Researcher: A tryptophan on one helix marks the site on our target, an RNase H family protein from Clostridium scindens.

The target sequence is: MYEIHIFTSVDSANTRKSKKTYQYRLTWKKEVREGTGEIEGTLHEATLQALVEAMRRINQSCKIHIHSGDRYVLNMIDSQLDRWAGNGFRTAKGEPVQSKGLWEELWRLAKGQLIITEKGE

The starting nanobody is: QVQLVESGGGLVQAGGSLRLSCAASGYISSNYVLGWFRQAPGKEREGVAAMKWSSWSTLYADSVKGRFTISRDKGKNTVYLQMDSLKPEDTATYYCAAGLSRSLDDEIDQWGQGTQVTVSS

Backbone model:
Amino acid sequence: MYEIHIFTSVDSANTRKSKKTYQYRLTWKKEVREGTGEIEGTLHEATLQALVEAMRRINQSCKIHIHSGDRYVLNMIDSQLDRWAGNGFRTAKGEPVQSKGLWEELWRLAKGQLIITEKGE
Amino acid sequence: QVQLVESGGGLVQAGGSLRLSCAASGYISSNYVLGWFRQAPGKEREGVAAMKWSSWSTLYADSVKGRFTISRDKGKNTVYLQMDSLKPEDTATYYCAAGLSRSLDDEIDQWGQGTQVTVSS
């Protein structure tokens, strides 16, 4: 089984909606792949966008270590993502979860992957 | 230190089902990955299924996808392997294993004693 490490960063810790530049880096064995982009969004939306783009570049089942300073996103991956997938990505009041589209895509990409969140990063 | 005890192995006809249990004694860190390995006579030990103890994601060997399901019950400190549509080539000793999630797969901390599964035609 392959192990892949994904590292994400965003150019600002500002949580409110604004222009954000995000980056990601994938490493496995001795290989490195990188990407960057811009999004008008919250800190968490930028982190999600980086993760989605990084995971789109993974073409086989593997153990994926996600390193991010965005502990909220990592916690939601661990505690909420499967529940949202089971309830149509809705809050307890029946409203769509914030950033539903990005969470849906992350769920789709995570199928068949062992996801390890690295919260000490 | 965690101790792992497997049970549920046995002799079954091809097409049948078995459910393996791996009871853990002691505390299982939220950072642990638990999984099942198997070894047939004359072959190397191979990974079968894995999951993060505190999360939902799973990983399966290609040879068992769609037939085997890993799960856990935190209240019983137990990991399960549901094996359906068994084939003679699934015959092996099955081992429960646990290790810290941040390391490569060569960092298995604990192995169970193994339980034999034999699938006859």
């Amino acid at each position: 089984m392959y192990e892949i490490h994904i590292f994400t960063s965003v150019d600002s810790a500002n949580t409110r909606k604004s222009k954000k530049t995000y980056q990601y880096r994938l490493t496995w064995k001795k290989e490195v792949r990188e990407g960057t982009g811009e999004i008008e969004g919250t800190l968490h939306e930028a982190t999600l966008q980086a993760l989605v783009e990084a995971m789109r570049r993974i073409n086989q089942s593997c153990k994926i270590h996600i390193h991010s300073g965005d502990r909220y996103v990592l916690n939601m991956i661990d505690s909420q993502l499967d529940r949202w997938a089971g309830n149509g990505f809705r809050t307890a009041k029946g409203e769509p979860v914030q950033s539903k589209g990005l969470w849906e895509e992350l769920w789709r990409l995570a199928k068949g992957q062992l996801i390890i969140t690295e919260k000490g990063e | 230190q965690v101790q792992l005890v497997e049970s549920g192995g046995g002799l079954v006809q091809a097409g049948g089902s078995l459910r393996l249990s791996c009871a853990a004694s002691g505390y299982i860190s939220s950072n642990y990955v638990l999984g099942w390995f198997r070894q047939a006579p004359g072959k190397e030990r191979e990974g079968v299924a894995a999951m993060k103890w505190s999360s939902w994601s799973t990983l399966y060997a290609d040879s068992v996808k769609g037939r085997f399901t890993i799960s856990r019950d935190k209240g019983k400190n137990t990991v399960y392997l549901q094996m359906d549509s068994l084939k003679p080539e699934d015959t092996a000793t099955y081992y429960c294993a646990a290790g810290l999630s941040r390391s490569l797969d060569d960092e298995i901390d604990q192995w169970g004693q193994g339980t034999q599964v034999t699938v006859s035609s």

How do they meet?

Modeller: Every structure and outcome here is computed rather than measured, with binding predicted from how a model scores the interface. Numbering is sequential along each chain, not an antibody scheme. In the binder's CDR2, Trp56 rests against the target's helices, including that tryptophan, Trp107, while Lys52 forms a salt bridge with target Asp78. The binder's Val33, Ser57, Leu59 and CDR3 cover neighbouring strands and loops.

Researcher: What do the binder mutations Ser57→Thr and Ser101→Asn do?

Modeller: The modelled interaction gets much weaker. Ser57 normally hydrogen-bonds to the backbone of target Ile115, and Ser101 in CDR3 lies against target Ile116. The variant has no reliable placement. Larger side chains may crowd that strand, but neither mutation is isolated.

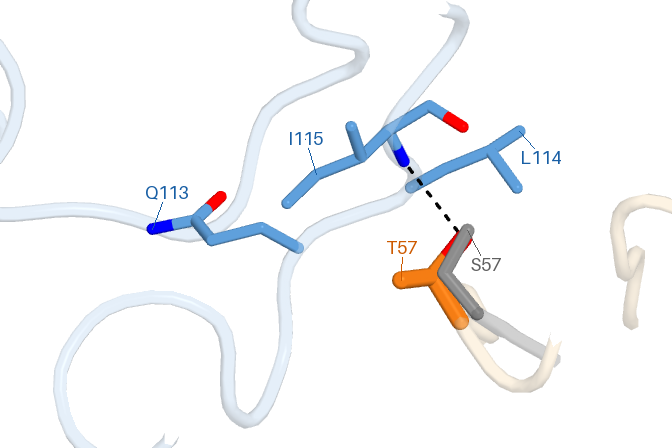
Ser57→Thr beside target Gln113, Leu114 and Ile115, with the old side chain gray, the new orange and target residues blue. Throughout, dashed lines are the polar contacts of just the one model drawn; the text counts only contacts that most of the models share.

Researcher: And Ala50→Pro with Leu104→Ile?

Modeller: That pair is strongly disfavored by the calculation. Ala50 in CDR2 only grazes target Leu114, as Leu104 in CDR3 does target Glu3, so contacts hardly explain why no convincing complex emerges. Proline might distort the base of CDR2.

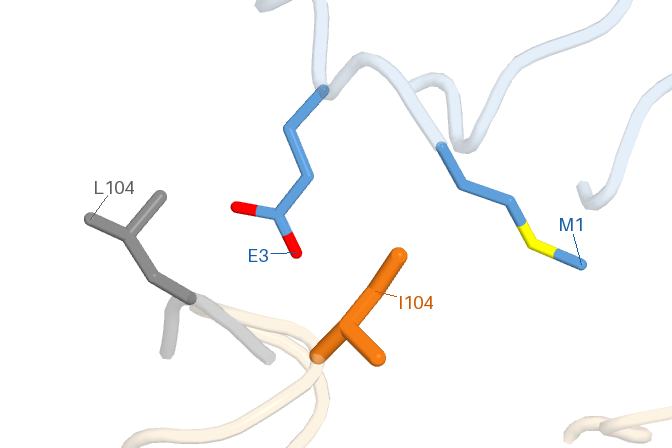
Leu104→Ile laid onto the earlier pose, near target Met1 and Glu3.

Researcher: What about Asp105→Pro in CDR3?

Modeller: The score is essentially unchanged, so the starting design remains the current lead. Aspartate has no consistent partner, and proline merely brushes target Glu3. Binder Asp106 also comes near Glu3, pairing two negative charges.

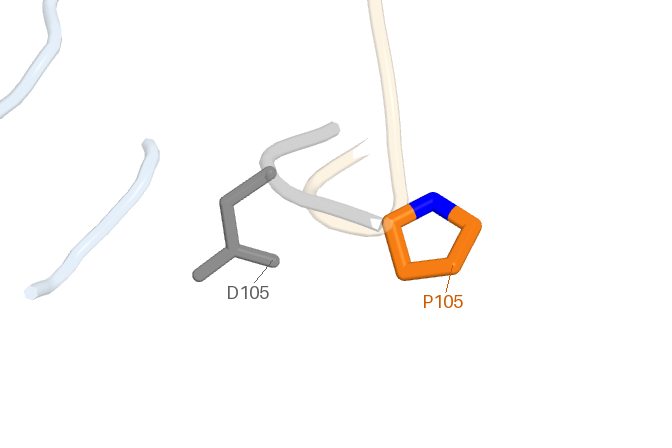
Asp105→Pro, with the old binder laid onto the new pose.

Researcher: How about Ser55→Pro, Trp56→Val, Ser101→Asp and Ser103→Pro together?

Modeller: This variant is far inferior by the score, with no trustworthy pose. Trp56 spans target Leu81, Asp82, Trp107 and Ala110, a surface valine probably cannot cover. Ser55 and Ser103 only skim the target, but prolines could reshape their loops, and Asp101 would bring charge beside the target's nonpolar Ile116. Any of these could contribute.

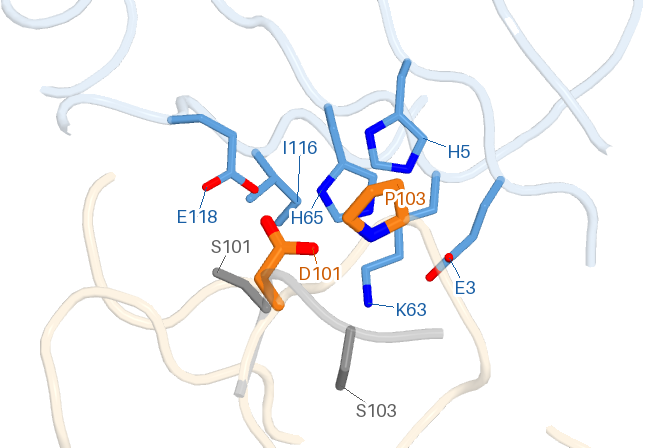
Ser103→Pro and Ser101→Asp laid onto the earlier pose, near target Lys63, His65, Ile116 and Glu118.

Researcher: What happens with Ser55→Thr and Leu104→Tyr?

Modeller: The modelled interaction gets stronger, and this becomes the current lead. Thr55 settles against target Asp78, which serine scarcely reaches. Tyr104 trades leucine's glancing contact with target Glu3 for packing on target His5 and Phe7. An extra methyl and an aromatic ring plausibly fit these surfaces better, though their contributions cannot be separated. Binder Asp106 again approaches target Glu3.

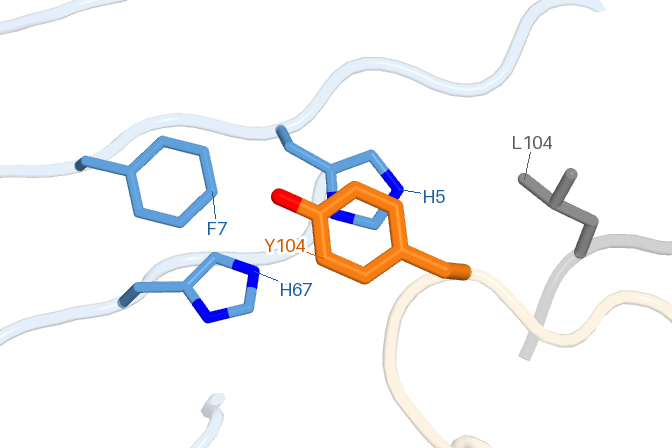
Leu104→Tyr near target His5, Phe7 and His67, with the old binder laid onto the new pose.

Researcher: From that lead, what about Trp56→Val and Ser101→Arg?

Modeller: The calculation heavily disfavors them and cannot place the binder confidently. Valine removes the large ring lying against target Trp107, while arginine puts a long, charged chain where serine meets target Ile116. Lost packing, crowding or both could be responsible.

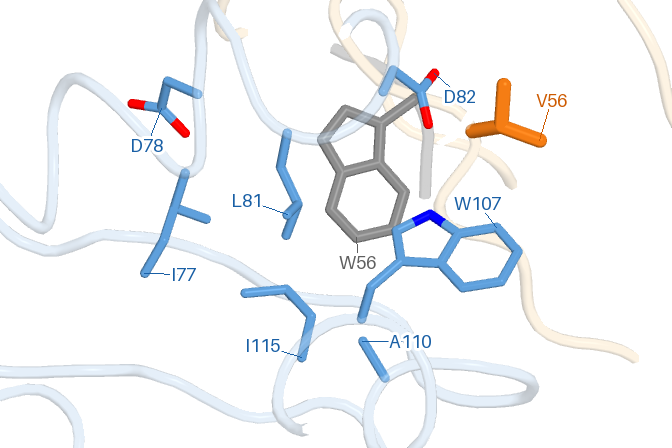
Trp56→Val among target Ile77, Leu81, Asp82, Trp107 and Ala110.

Researcher: And Lys52→Arg, Leu59→Tyr, Tyr104→Phe and Asp105→Ser?

Modeller: Predicted binding is much weaker, and the geometry becomes uncertain. In the current lead, Lys52 rests on target Ile116, and Leu59 nestles among target Met1, Ser61, Cys62 and Leu114. Bulkier replacements may not fit. Losing Tyr104's hydroxyl, or Asp105's charge near target Lys63, could also matter.

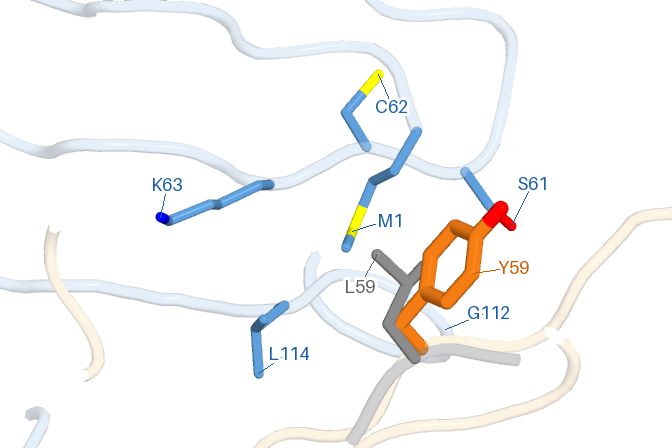
Leu59→Tyr beside target Met1, Ser61, Cys62 and Leu114.

Researcher: What does Ser57→Asp do alone?

Modeller: It is far inferior by the score. Serine fits against target Leu114 and Ile115 and bonds to the latter's backbone, whereas aspartate yields no dependable pose. A carboxylate is probably costly to bury there, and it cannot donate a hydrogen bond as a hydroxyl can.

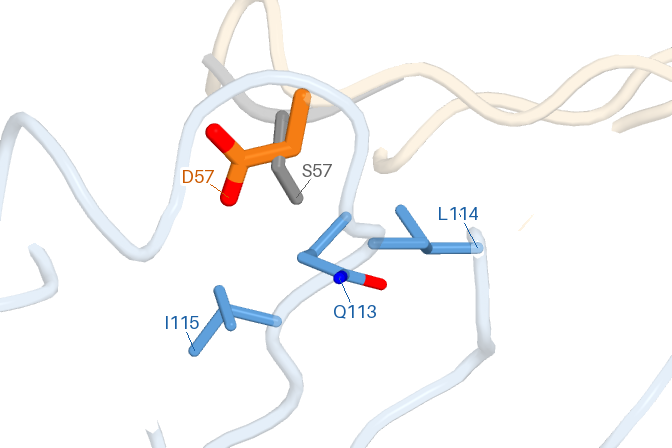
Ser57→Asp beside target Gln113, Leu114 and Ile115.

Researcher: How do Ala50→Tyr, Ser57→Asn, Arg102→Phe and Ser103→Tyr fare?

Modeller: They are strongly disfavored, leaving no credible modelled complex. In this lead, Ser103 hydrogen-bonds to target Glu118, so two bonding serines are replaced at once. Ala50 and Arg102 make only marginal contact. Added bulk and lost bonds are plausible causes, with no single mutation identifiable.

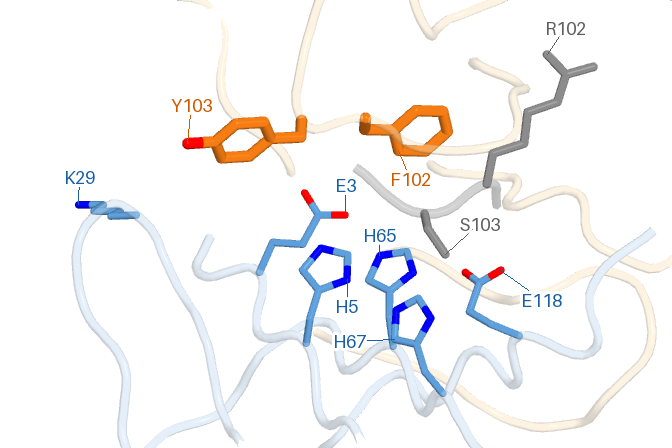
Ser103→Tyr and Arg102→Phe laid onto the earlier pose, near target His65, His67 and Glu118.

Researcher: What about Asp105→Pro on the current lead?

Modeller: Here it is favored by the calculation and carried forward. Aspartate only grazes target Lys63, whereas proline packs against target Met1. The backbones of binder Ser101, Arg102 and Tyr104 also gain hydrogen bonds to Lys63. Proline may hold CDR3 in a suitable shape. Since it is neutral in the starting design, its benefit apparently depends on Thr55, Tyr104 or both.

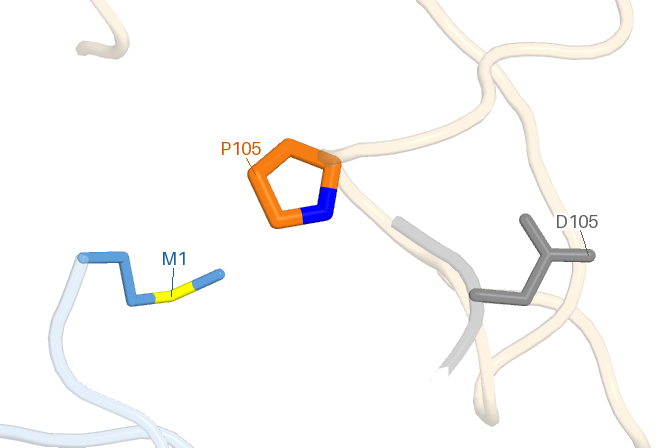
Asp105→Pro beside target Met1, with the old binder laid onto the new pose.

Researcher: And Ser30→Asp with Ser101→Ala?

Modeller: This variant is superior by the score, and both mutations stay. Position 30 in CDR1 has no steady contact either way. Ala101 retains serine's packing on target Ile116 and backbone bond to target Lys63. A methyl may suit isoleucine better, but the unchanged contacts do not explain the gain.

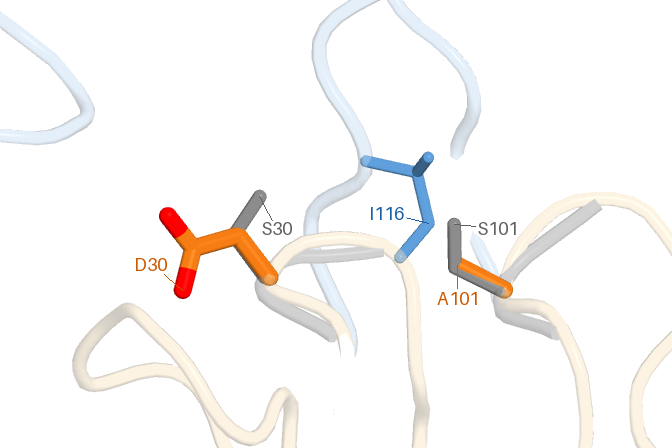
Ser101→Ala and Ser30→Asp, shown with target Ile116.

Researcher: What does Ser57→Ala do?

Modeller: The modelled interaction gets weaker, so serine stays. Alanine still lies against target Leu114 and Ile115, but the hydrogen bond to Ile115's backbone disappears. This suggests that small size preserves the fit, while the hydroxyl adds to predicted binding.

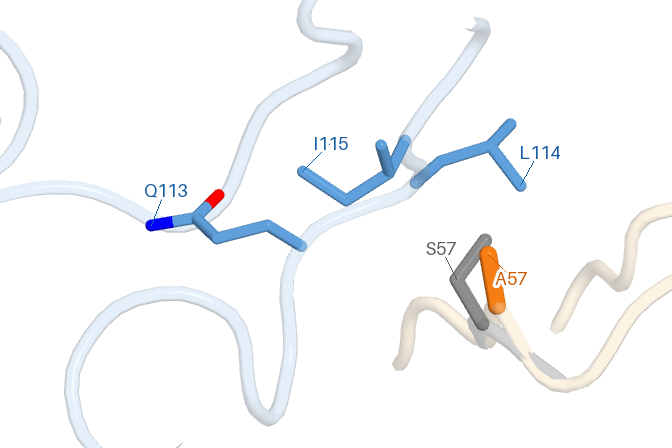
Ser57→Ala beside target Gln113, Leu114 and Ile115.

Researcher: How about Lys52→Met and Trp56→Ile?

Modeller: By the score, they fall far below the current lead, without a reliable pose. Methionine removes the charge from a residue touching target Ile116. Isoleucine, though hydrophobic, lacks tryptophan's broad face and the ring NH available to bond with target Ile77's backbone. Either change could contribute.

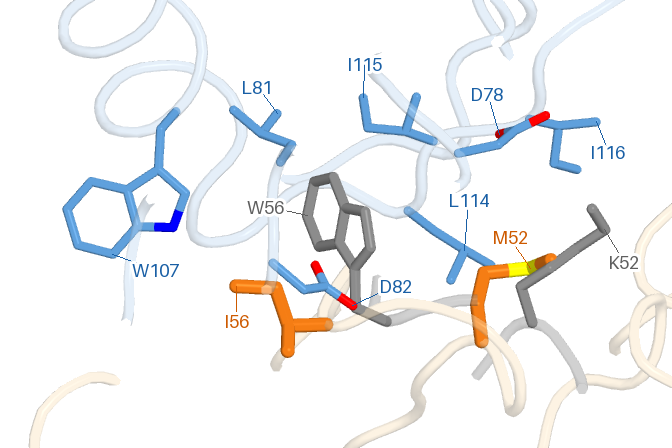
Trp56→Ile and Lys52→Met near target Asp78, Leu81, Trp107 and Ile116.

Researcher: What follows from Asn31→Asp, Leu100→Lys, Ser103→Thr and Asp106→His?

Modeller: The calculation favors this set, which becomes the current lead. His106 hydrogen-bonds to target Glu3, replacing aspartate's like-charge encounter. That is the likeliest explanation, although no variant isolates it. Binder positions 31 and 100 still lack steady contacts, and position 103 only brushes target Lys63 before and after.

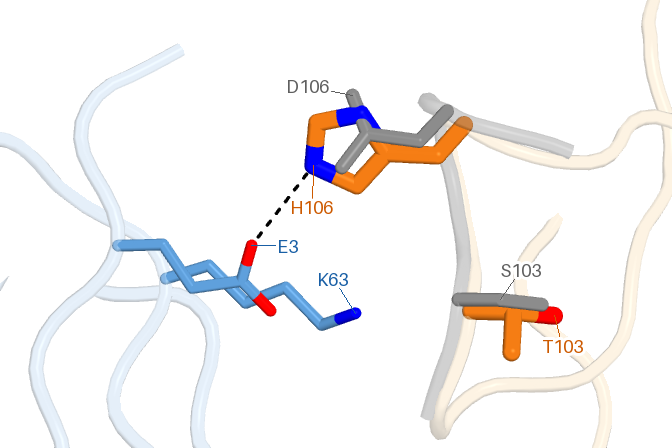
Asp106→His and Ser103→Thr near target Glu3 and Lys63.

Researcher: And Arg102→Ser with Tyr104→Arg?

Modeller: The modelled interaction becomes much weaker, so neither is kept. Both original residues bond to target Lys63 through their backbones. Ser102 bonds to target His65 instead, and Arg104 has no stable contact. Binder Ala101 and His106 lose their hydrogen bonds, and Pro105 loses its packing on target Met1. The original side chains may therefore support the whole loop's arrangement.

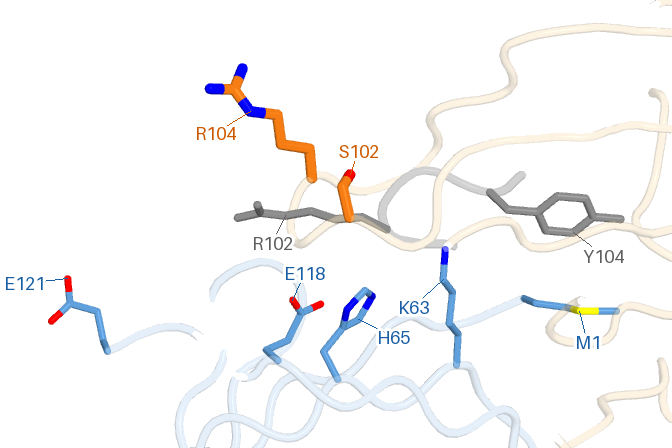
Arg102→Ser and Tyr104→Arg near target Met1, Lys63, His65 and Glu118.

Researcher: Which design is best overall?

Modeller: The one carrying Ser30→Asp, Asn31→Asp, Ser55→Thr, Leu100→Lys, Ser101→Ala, Ser103→Thr, Leu104→Tyr, Asp105→Pro and Asp106→His. It is far superior to the start by the score, with a confidently predicted interface.

Its sequence is: QVQLVESGGGLVQAGGSLRLSCAASGYISDDYVLGWFRQAPGKEREGVAAMKWSTWSTLYADSVKGRFTISRDKGKNTVYLQMDSLKPEDTATYYCAAGKARTYPHEIDQWGQGTQVTVSS

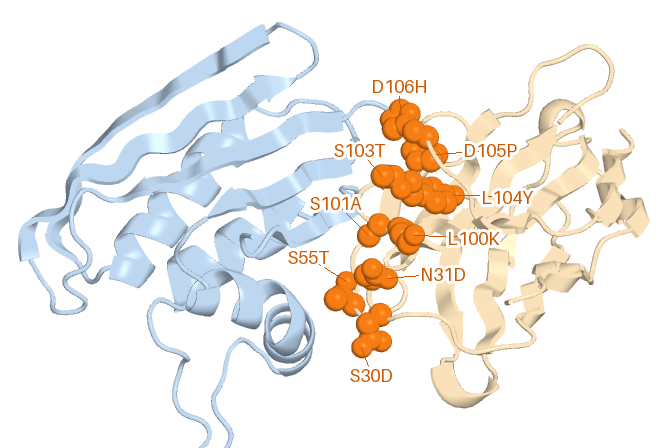
The final complex, with the target pale blue, the binder pale orange and side chains differing from the start as orange spheres.

Researcher: So what does this target want from a binder?

Modeller: In CDR2, the predictions favor a broad aromatic at 56 against the target's helices, a small hydroxyl at 57 for the backbone of target Ile115, and Lys52, Thr55 and Leu59 packing alongside. Ser57 has the cleanest evidence, since Trp56 is only ever changed together with other residues.

In CDR3, they favor a loop presenting its backbone to target Lys63, with a small residue at 101, Arg102 and Tyr104 retained, Pro105 against target Met1, and a hydrogen-bonding partner for target Glu3 at 106 rather than an acid. They disfavor charge at 57, and variants that enlarge 57 or 101, shrink Trp56 to an aliphatic side chain, or replace Arg102 and Tyr104 together.